# Shaping a minibinder against a DUF3806 domain protein

The target is a DUF3806 domain-containing protein from Propionibacteriaceae, possibly a single domain of it: MVEPGTSNQQIVELDDGQRDWLDQLLVTAAEQGIDTDVDRLAAFFEEYRSEWFAMPDAERPDPNPLITVCGAAMGRLLADELRLRWVVLHDDLGTDLALVDIDPQPMQATFFPLELVGRRWTDDEPDDLAPIFHTLAGQVREMRANPR

The starting design is a minibinder of 71 residues: MSVEEQIERLFKRLNDENKKVAKKVIDVFDEHPDDKEKKKEALREAERFAAKNPEGKFKLIMALLYLQELV

Predicted starting complex, target first:
Amino acid sequence: MVEPGTSNQQIVELDDGQRDWLDQLLVTAAEQGIDTDVDRLAAFFEEYRSEWFAMPDAERPDPNPLITVCGAAMGRLLADELRLRWVVLHDDLGTDLALVDIDPQPMQATFFPLELVGRRWTDDEPDDLAPIFHTLAGQVREMRANPR
Amino acid sequence: MSVEEQIERLFKRLNDENKKVAKKVIDVFDEHPDDKEKKKEALREAERFAAKNPEGKFKLIMALLYLQELV
């Protein structure tokens, strides 16, 4: 089956409410020192994930607000490293907050940092966020240097 | 469970100092419910406190994140 091309994805700018929401997440990340250093983000995420899993099941709070702050921080780190920008992306799979290239590229990089971080919360033996960051950055750089 | 119920349950588990910090934020929300800037400032101040004070930080941060959803 032939997958539809990128013309079926619609990039939409964040509206004022979405931008304000994202800005607040990034303020929280900045106050915790996790938006400028991927090693600090990874340590913060693992410490809180470990503490959450150590709690009795019935006492565990919904972790999604915390996961979302960490996802925003990961997104800021990726965006700064790879020159990406925040958008809302609509496609056949749904509507999500995403990062896309600022500059035109032969093949556009696309990331969903909230989902990326969220999957690491639920995995039985997740890779650390710092190696994931470096792997993703390398893949984007390789793609840009060797477009196919 | 609602955001408000999660805040209440987390609040009960905070140590005395962290309860005072969270209470200050809640008081700003109650006194200035339509002033988003004051509510954001209260949260930011509490978040800075949490960053500097590791005891009970996890529960305090979680409570503040739920309060942030009510801004």

The site on the target is mostly helical. One side runs from Asp20 through Gln24, Val27 and Thr28 to Glu31 and Gln32. The other includes Tyr48, Glu51 and Trp52, a loop carrying Pro61 and Asp62, and the nonpolar Pro65, Leu66 and Val69. The binder meets this surface with helices 1, 3 and 4.

The structures and all effects on binding come from computer predictions of the interface, not from measurement. Each round makes a change to the baseline, the best design so far, and is compared with it.

## Round 1: Phe49 to Trp

Q: What happens when Phe49, on the binder's helix 3, becomes the larger Trp?

A: Predicted binding is reduced. Neither ring has a lasting contact with the target, but binder Lys57 loses its hydrogen bond to target Gln32. The extra bulk may disturb how the binder's helices sit together. The starting design remains the baseline.

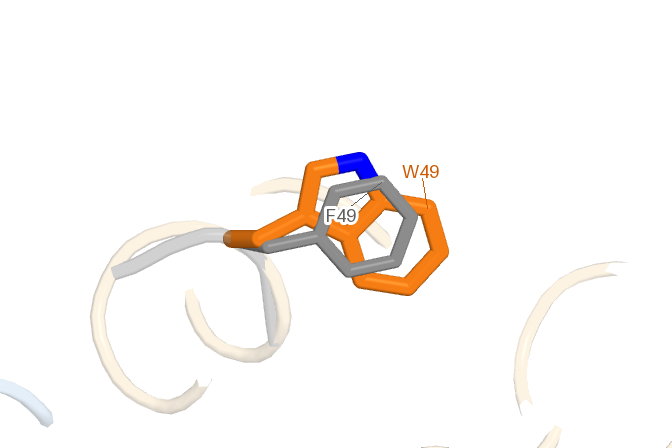
Binder Phe49 to Trp, with the old side chain gray and the new one orange; target residues, blue in close-ups, are too distant to appear here. Dashes in these pictures mark polar contacts in a single prediction; the discussion ignores those that don't recur across predictions.

## Round 2: Lys40 to Arg

Q: How does Lys40 to Arg, also on helix 3, fare?

A: Predicted binding is essentially unchanged. Either residue forms a salt bridge with target Asp20 and lies against target Gln24. Both offer a positive charge on a long, flexible arm, which probably makes them interchangeable here. Lys stays.

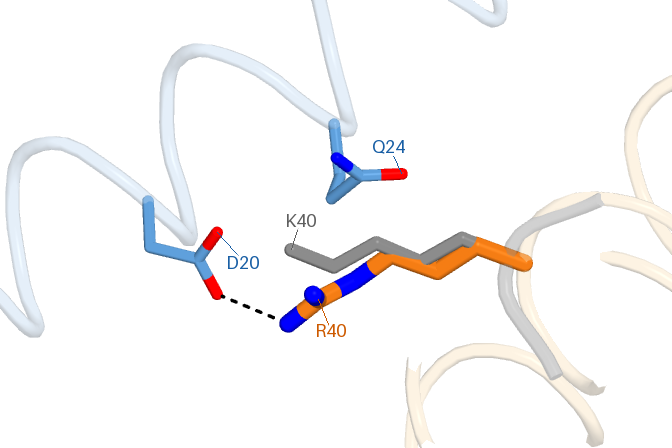
Binder Lys40 to Arg, beside target Asp20 and Gln24.

## Round 3: Val3 to Pro

Q: Near the start of helix 1, what does Val3 to Pro do?

A: The variant underperforms in silico and is set aside. Neither residue steadily touches the target. Farther away, binder Tyr66 gains contact with target Asp62, while binder Lys57 leaves target Tyr48. Proline restricts the backbone and might shift the helix, but the contacts give no clear explanation.

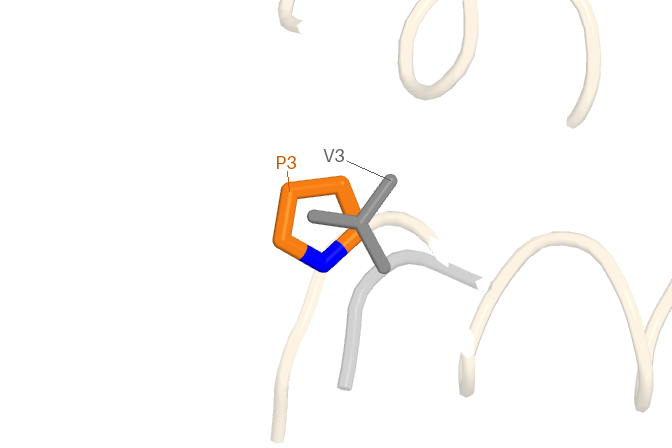
Binder Val3 to Pro, with no target residue near enough to draw.

## Round 4: Tyr66 to Leu

Q: Suppose Tyr66, on helix 4, becomes Leu. Which way does the prediction go?

A: Predicted affinity rises, and this design becomes the baseline. Tyr hydrogen-bonds to the backbone of target Asp62 and rests against target Pro65, whereas Leu only grazes those residues and target Pro61. Binder Glu69 now meets target Pro65, while binder Arg13 and Leu65 ease away from target Glu59 and Val69, respectively.

These contacts do not readily account for the gain. Perhaps the smaller side chain lets helix 4 settle more comfortably. A hydrogen bond seen in a model is not always worth preserving.

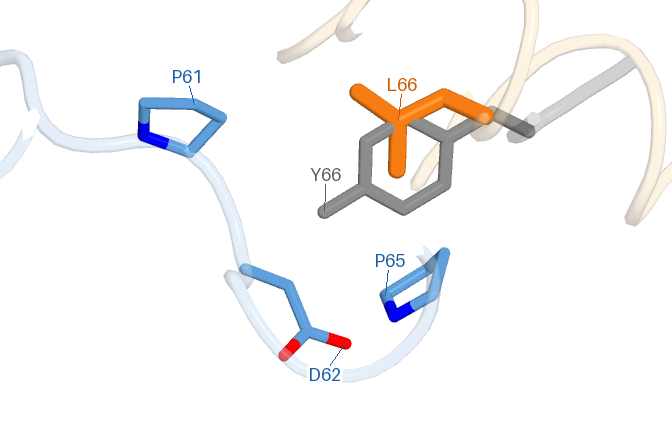
Binder Tyr66 to Leu, near target Pro61, Asp62 and Pro65.

## Round 5: Glu47 to Phe

Q: What follows from Glu47 to Phe, an aromatic ring in place of an acid on helix 3?

A: Computed binding goes up, so Phe47 joins Leu66 in the baseline. Both side chains lie against target Thr28 and Glu31, and the backbone hydrogen bond to target Gln32 persists. A likely reason for the gain is that Phe covers this surface without placing a negative charge next to Glu31.

Nearby, binder Gln68 gains a hydrogen bond to target Gln24, and binder Arg44 reaches target Glu31. Binder Glu37 also comes close to the similarly charged target Asp20.

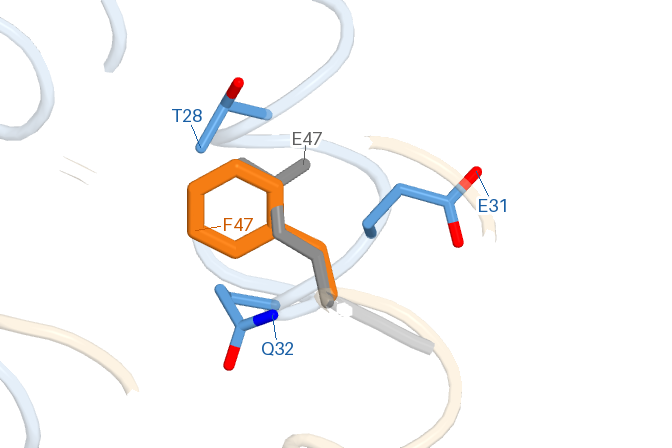
Binder Glu47 to Phe, with target Thr28, Glu31 and Gln32.

## Round 6: Lys40 to Pro

Q: Back at binder position 40, what is the effect of Lys40 to Pro?

A: Predicted affinity falls steeply, and Lys is retained. The salt bridge to target Asp20 and the contact with target Gln24 both vanish. Binder Glu37 no longer sits near Asp20, but that does not compensate. Since Arg serves as well as Lys, the positive charge probably matters, although proline may also distort helix 3.

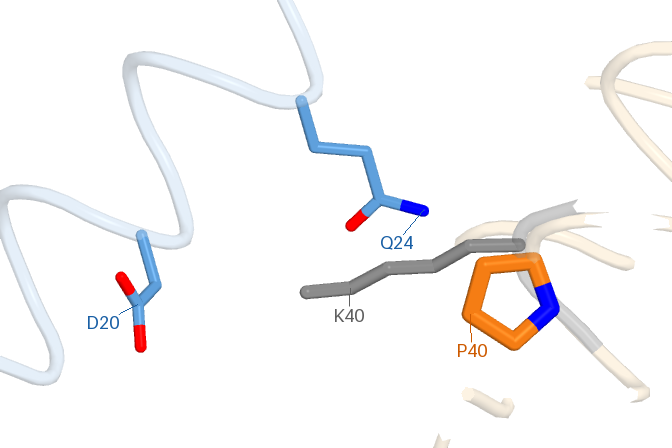
Binder Lys40 to Pro, with target Asp20 and Gln24.

## Round 7: Gln68 to Asn

Q: Gln68 to Asn, on helix 4, puts the same amide on a shorter arm. What results?

A: Computed binding goes down. Gln hydrogen-bonds to target Gln24 and Thr28, while Asn scarcely reaches Gln24. Hydrogen bonds tolerate only a narrow range of distances, so the missing carbon probably leaves the amide short. Binder Lys57 regains its bond to target Gln32 without making up the loss, and Gln68 stays.

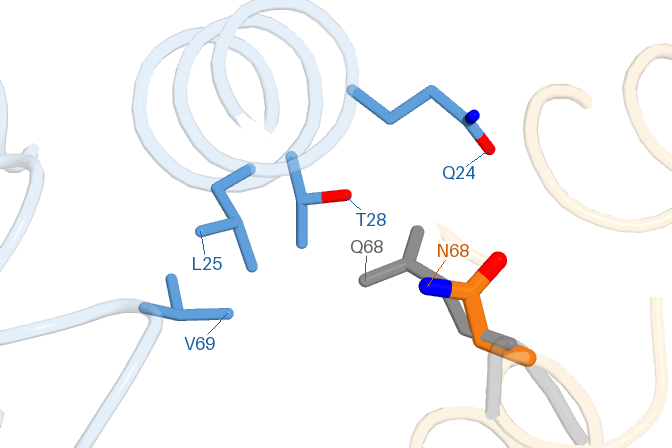
Binder Gln68 to Asn, among target Gln24, Leu25, Thr28 and Val69.

## Round 8: Leu65 to Met

Q: One turn back along helix 4, how does Leu65 to Met compare?

A: The two are about level in silico, so the baseline keeps Leu. Leu touches target Pro65 and Leu66, and the longer, more flexible Met also reaches target Thr28 and Val69. Touching more of the target brings no evident benefit here.

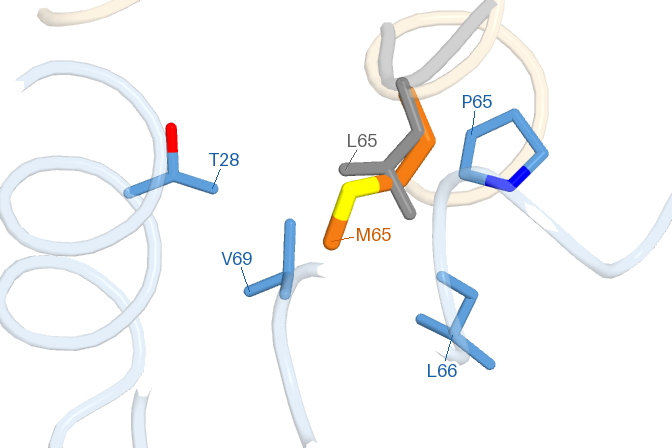
Binder Leu65 to Met, facing target Thr28, Pro65, Leu66 and Val69.

## Round 9: Ile61 to Leu

Q: What about Ile61 to Leu, which moves a side-chain branch on helix 4?

A: Predicted affinity holds roughly steady, and Ile remains. Leu preserves the contact with target Tyr48 and extends to target Gln32 and Phe44. Binder Lys57 bonds to target Gln32, and binder Glu37 draws away from target Asp20. Either hydrophobic isomer appears adequate beside the tyrosine ring.

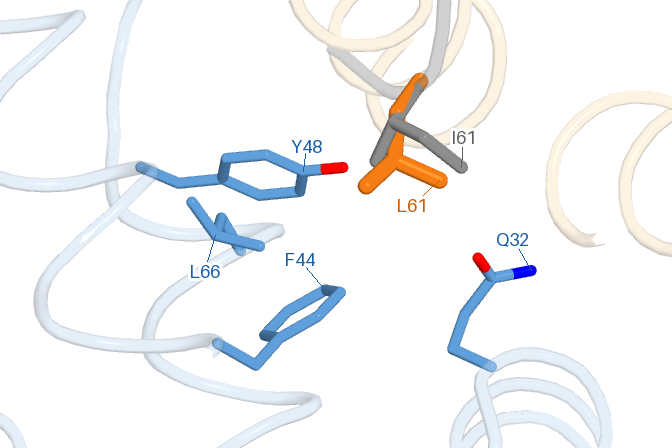
Binder Ile61 to Leu, with target Gln32, Phe44, Tyr48 and Leu66.

## Round 10: Arg48 to Tyr

Q: If the binder's Arg48, on helix 3, becomes Tyr, what should we expect?

A: Predicted binding is reduced, and the change is dropped. Arg lies along target Glu31 and forms a salt bridge with it, while the neutral Tyr finds no stable partner. Binder Arg44 picks up a bridge to Glu31, and binder Arg9 leans on target Glu59. The loss despite these additions suggests that Glu31 is better paired from position 48.

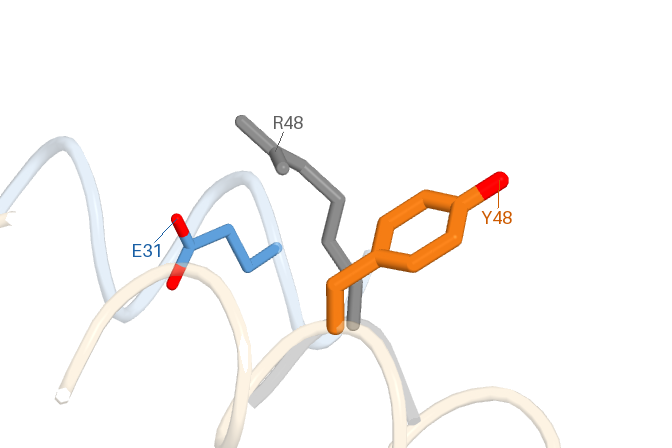
Binder Arg48 to Tyr, beside target Glu31.

## Round 11: Leu10 to Val

Q: On helix 1, where does Leu10 to Val leave the design?

A: It underperforms the baseline in silico, so Leu stays. Both residues contact target Pro61, and the other difference is that binder Glu37 moves off target Asp20. Neither observation explains the decline. Val is shorter and less favorable in helices, so it may cover the proline less snugly or weaken helix 1.

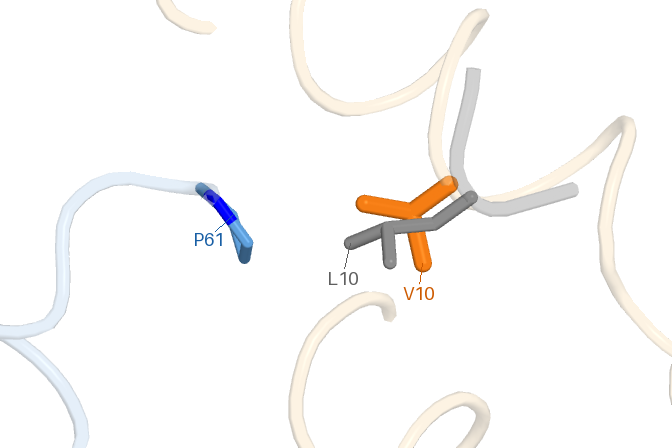
Binder Leu10 to Val, next to target Pro61.

## Round 12: Phe58 to Ile

Q: Phe58 to Ile exchanges one hydrophobic residue for another on helix 4. How does it do?

A: Computed binding drops sharply, and Phe is kept. Its ring nestles among target Tyr48, Glu51, Trp52 and Met55. Ile loses the last two and touches target Glu47 instead, while binder Met62 shifts from target Leu66 to Trp52.

A new salt bridge from binder Lys59 to target Glu51 and a contact from binder Ala51 to target Gln32 do not rescue it. This partly aromatic patch seems to favor a broad, flat ring.

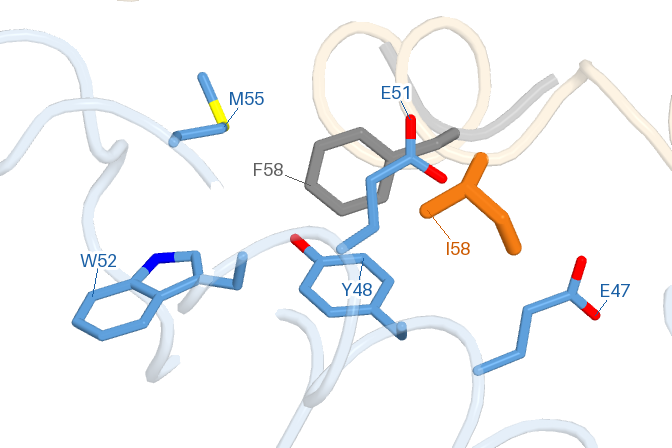
Binder Phe58 to Ile, among target Glu47, Tyr48, Glu51, Trp52 and Met55.

## Round 13: Arg9 to Met

Q: What comes of Arg9 to Met on helix 1?

A: Predicted binding is about the same, leaving Arg in the baseline. Arg donates a hydrogen bond to the backbone of target Ala58. Met cannot, and rests against target Glu59 instead. Either the two interactions are of similar value or neither contributes much.

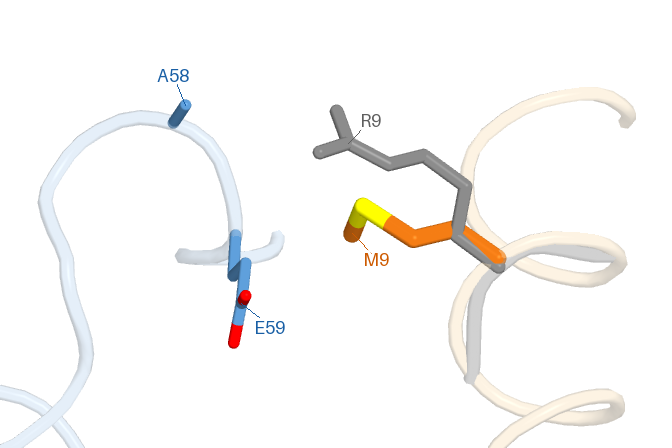
Binder Arg9 to Met, near target Ala58 and Glu59.

## Round 14: Arg48 to Asn

Q: How does the design respond to Arg48 to Asn, a small polar residue on helix 3?

A: Predicted affinity falls, and Arg stays. Asn makes only glancing contact with target Glu31, so the salt bridge is gone, and binder Arg44 also slips off target Val27. Taken with the Tyr result, this points to a preference for a long, positively charged side chain at binder position 48.

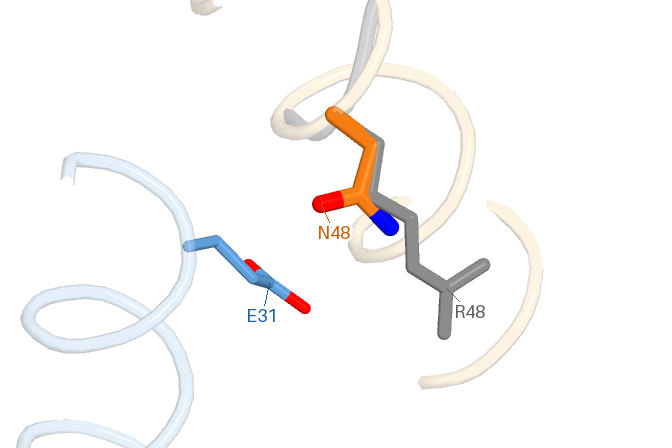
Binder Arg48 to Asn, with target Glu31.

## Round 15: Leu65 to Ala

Q: And Leu65 to Ala, leaving a methyl group at this spot on helix 4?

A: Computed binding hardly moves, and the baseline is unaltered. Even Ala maintains the contacts with target Pro65 and Leu66. With Ala, Leu and Met performing alike, the helix probably runs close enough to the target that side-chain length matters little.

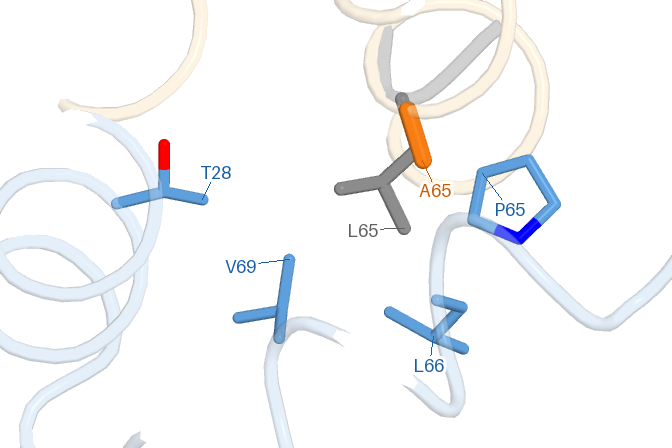
Binder Leu65 to Ala, facing target Thr28, Pro65, Leu66 and Val69.

## Round 16: Arg44 to Ser

Q: What does Arg44 to Ser, on helix 3, bring?

A: Predicted binding is improved, and Ser44 enters the baseline alongside Phe47 and Leu66. Arg stretches across target Val27 and Glu31 without forming a salt bridge in the outgoing baseline. Ser instead hydrogen-bonds directly to Glu31, and its compact hydroxyl may fit better there.

Binder Glu37 also leaves target Asp20. That could help, though it happens in unsuccessful variants too.

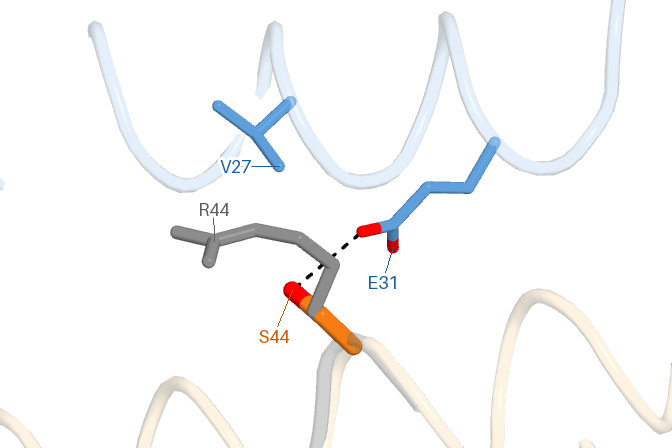
Binder Arg44 to Ser, beside target Val27 and Glu31.

## Round 17: Arg9 to Gly

Q: Arg9 to Gly removes a helix 1 side chain altogether. What is the outcome?

A: Predicted affinity is practically unchanged, and the change is not carried forward. The hydrogen bond to the backbone of target Ala58 disappears with nothing in its place. As Met is tolerated too, that bond probably adds little.

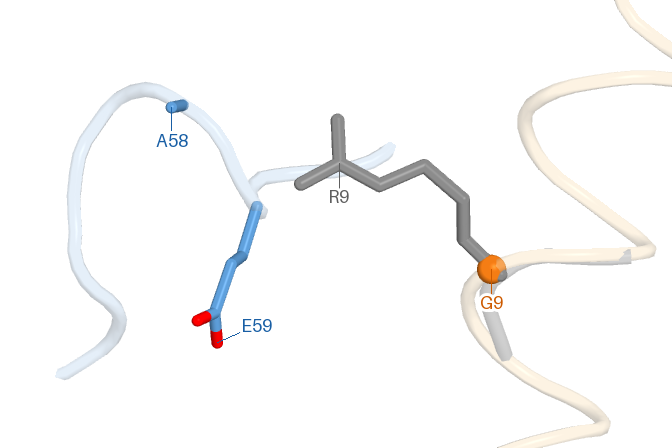
Binder Arg9 to Gly, with target Ala58 and Glu59.

## Round 18: Ser44 to Ile

Q: How does Ser44 to Ile, a branched nonpolar residue on helix 3, turn out?

A: Computed binding goes down, so Ser remains. Ile lies against target Val27 and Glu31, much as Arg does, and its side chain cannot form the hydrogen bond to Glu31. Both larger residues trail Ser, suggesting that a small hydrogen-bond donor suits this spot better than bulk.

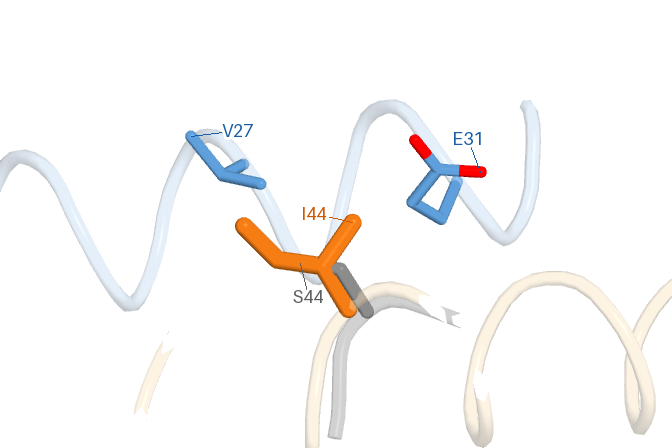
Binder Ser44 to Ile, near target Val27 and Glu31.

## Round 19: Phe58 to Asn

Q: What happens with Phe58 to Asn, which places an amide on helix 4?

A: The variant underperforms in silico, and the baseline keeps Phe. Asn hydrogen-bonds to target Tyr48 and Glu51 and touches target Glu47, but gives up target Trp52 and Met55. As with Ile, binder Lys59 pairs with target Glu51, and binder Met62 moves from target Leu66 to Trp52. The new polar bonds apparently cannot replace the ring's fit.

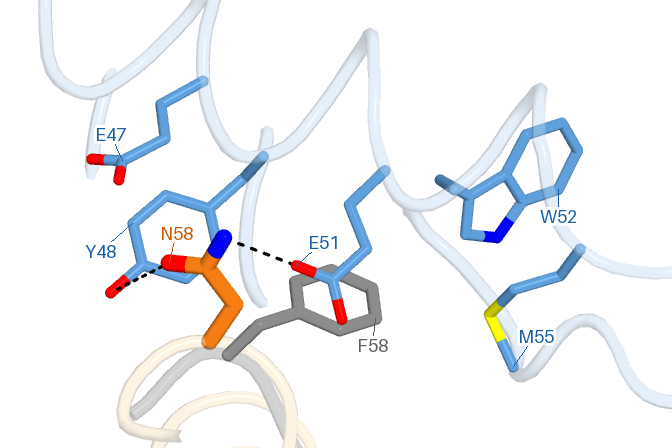
Binder Phe58 to Asn, among target Glu47, Tyr48, Glu51, Trp52 and Met55.

## The design with Arg44 to Ser, Glu47 to Phe and Tyr66 to Leu

The best design overall is the baseline set in round 16. It far outperforms the start in silico, and its interface is predicted with confidence.

Its sequence is: MSVEEQIERLFKRLNDENKKVAKKVIDVFDEHPDDKEKKKEALSEAFRFAAKNPEGKFKLIMALLLLQELV

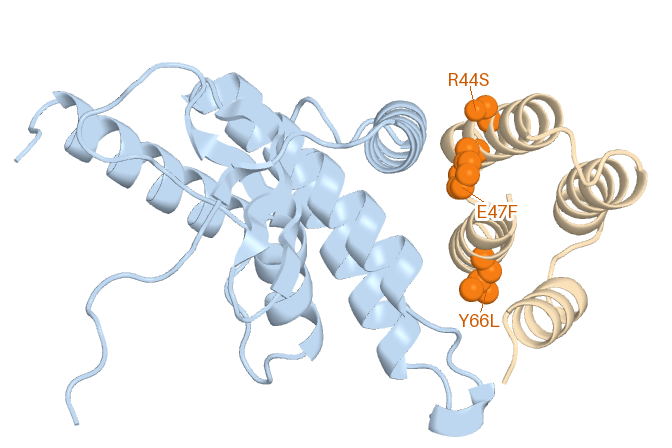
The whole final complex, with the target pale blue, the binder pale orange and the side chains that differ from the start as orange spheres.

## What this target wants from a binder

Along the binder's helix 3, the predictions favor side chains that complement the target's acids. Position 40 takes Lys or Arg opposite target Asp20, and position 48 prefers Arg opposite target Glu31. Glu31 is also well served by a small hydroxyl at binder position 44 and by Phe at binder position 47, which covers target Thr28 as well.

On helix 4, they favor an aromatic Phe58 against target Tyr48, Glu51, Trp52 and Met55, and the full reach of Gln68 toward target Gln24 and Thr28. Leu is preferred to Tyr at binder position 66. On helix 1, Leu10 is preferred to Val against target Pro61. Other binder positions are more forgiving: 9 accepts Arg, Met or Gly, 61 accepts Ile or Leu, and 65 accepts Ala, Leu or Met.

The predictions weigh most heavily against Pro at binder position 40 and Ile at 58. They also disfavor Asn at 58 or 68, Tyr or Asn at 48, Glu at 47, and Arg or Ile at 44. Even away from the interface, Pro at binder position 3 and Trp at 49 reduce predicted binding.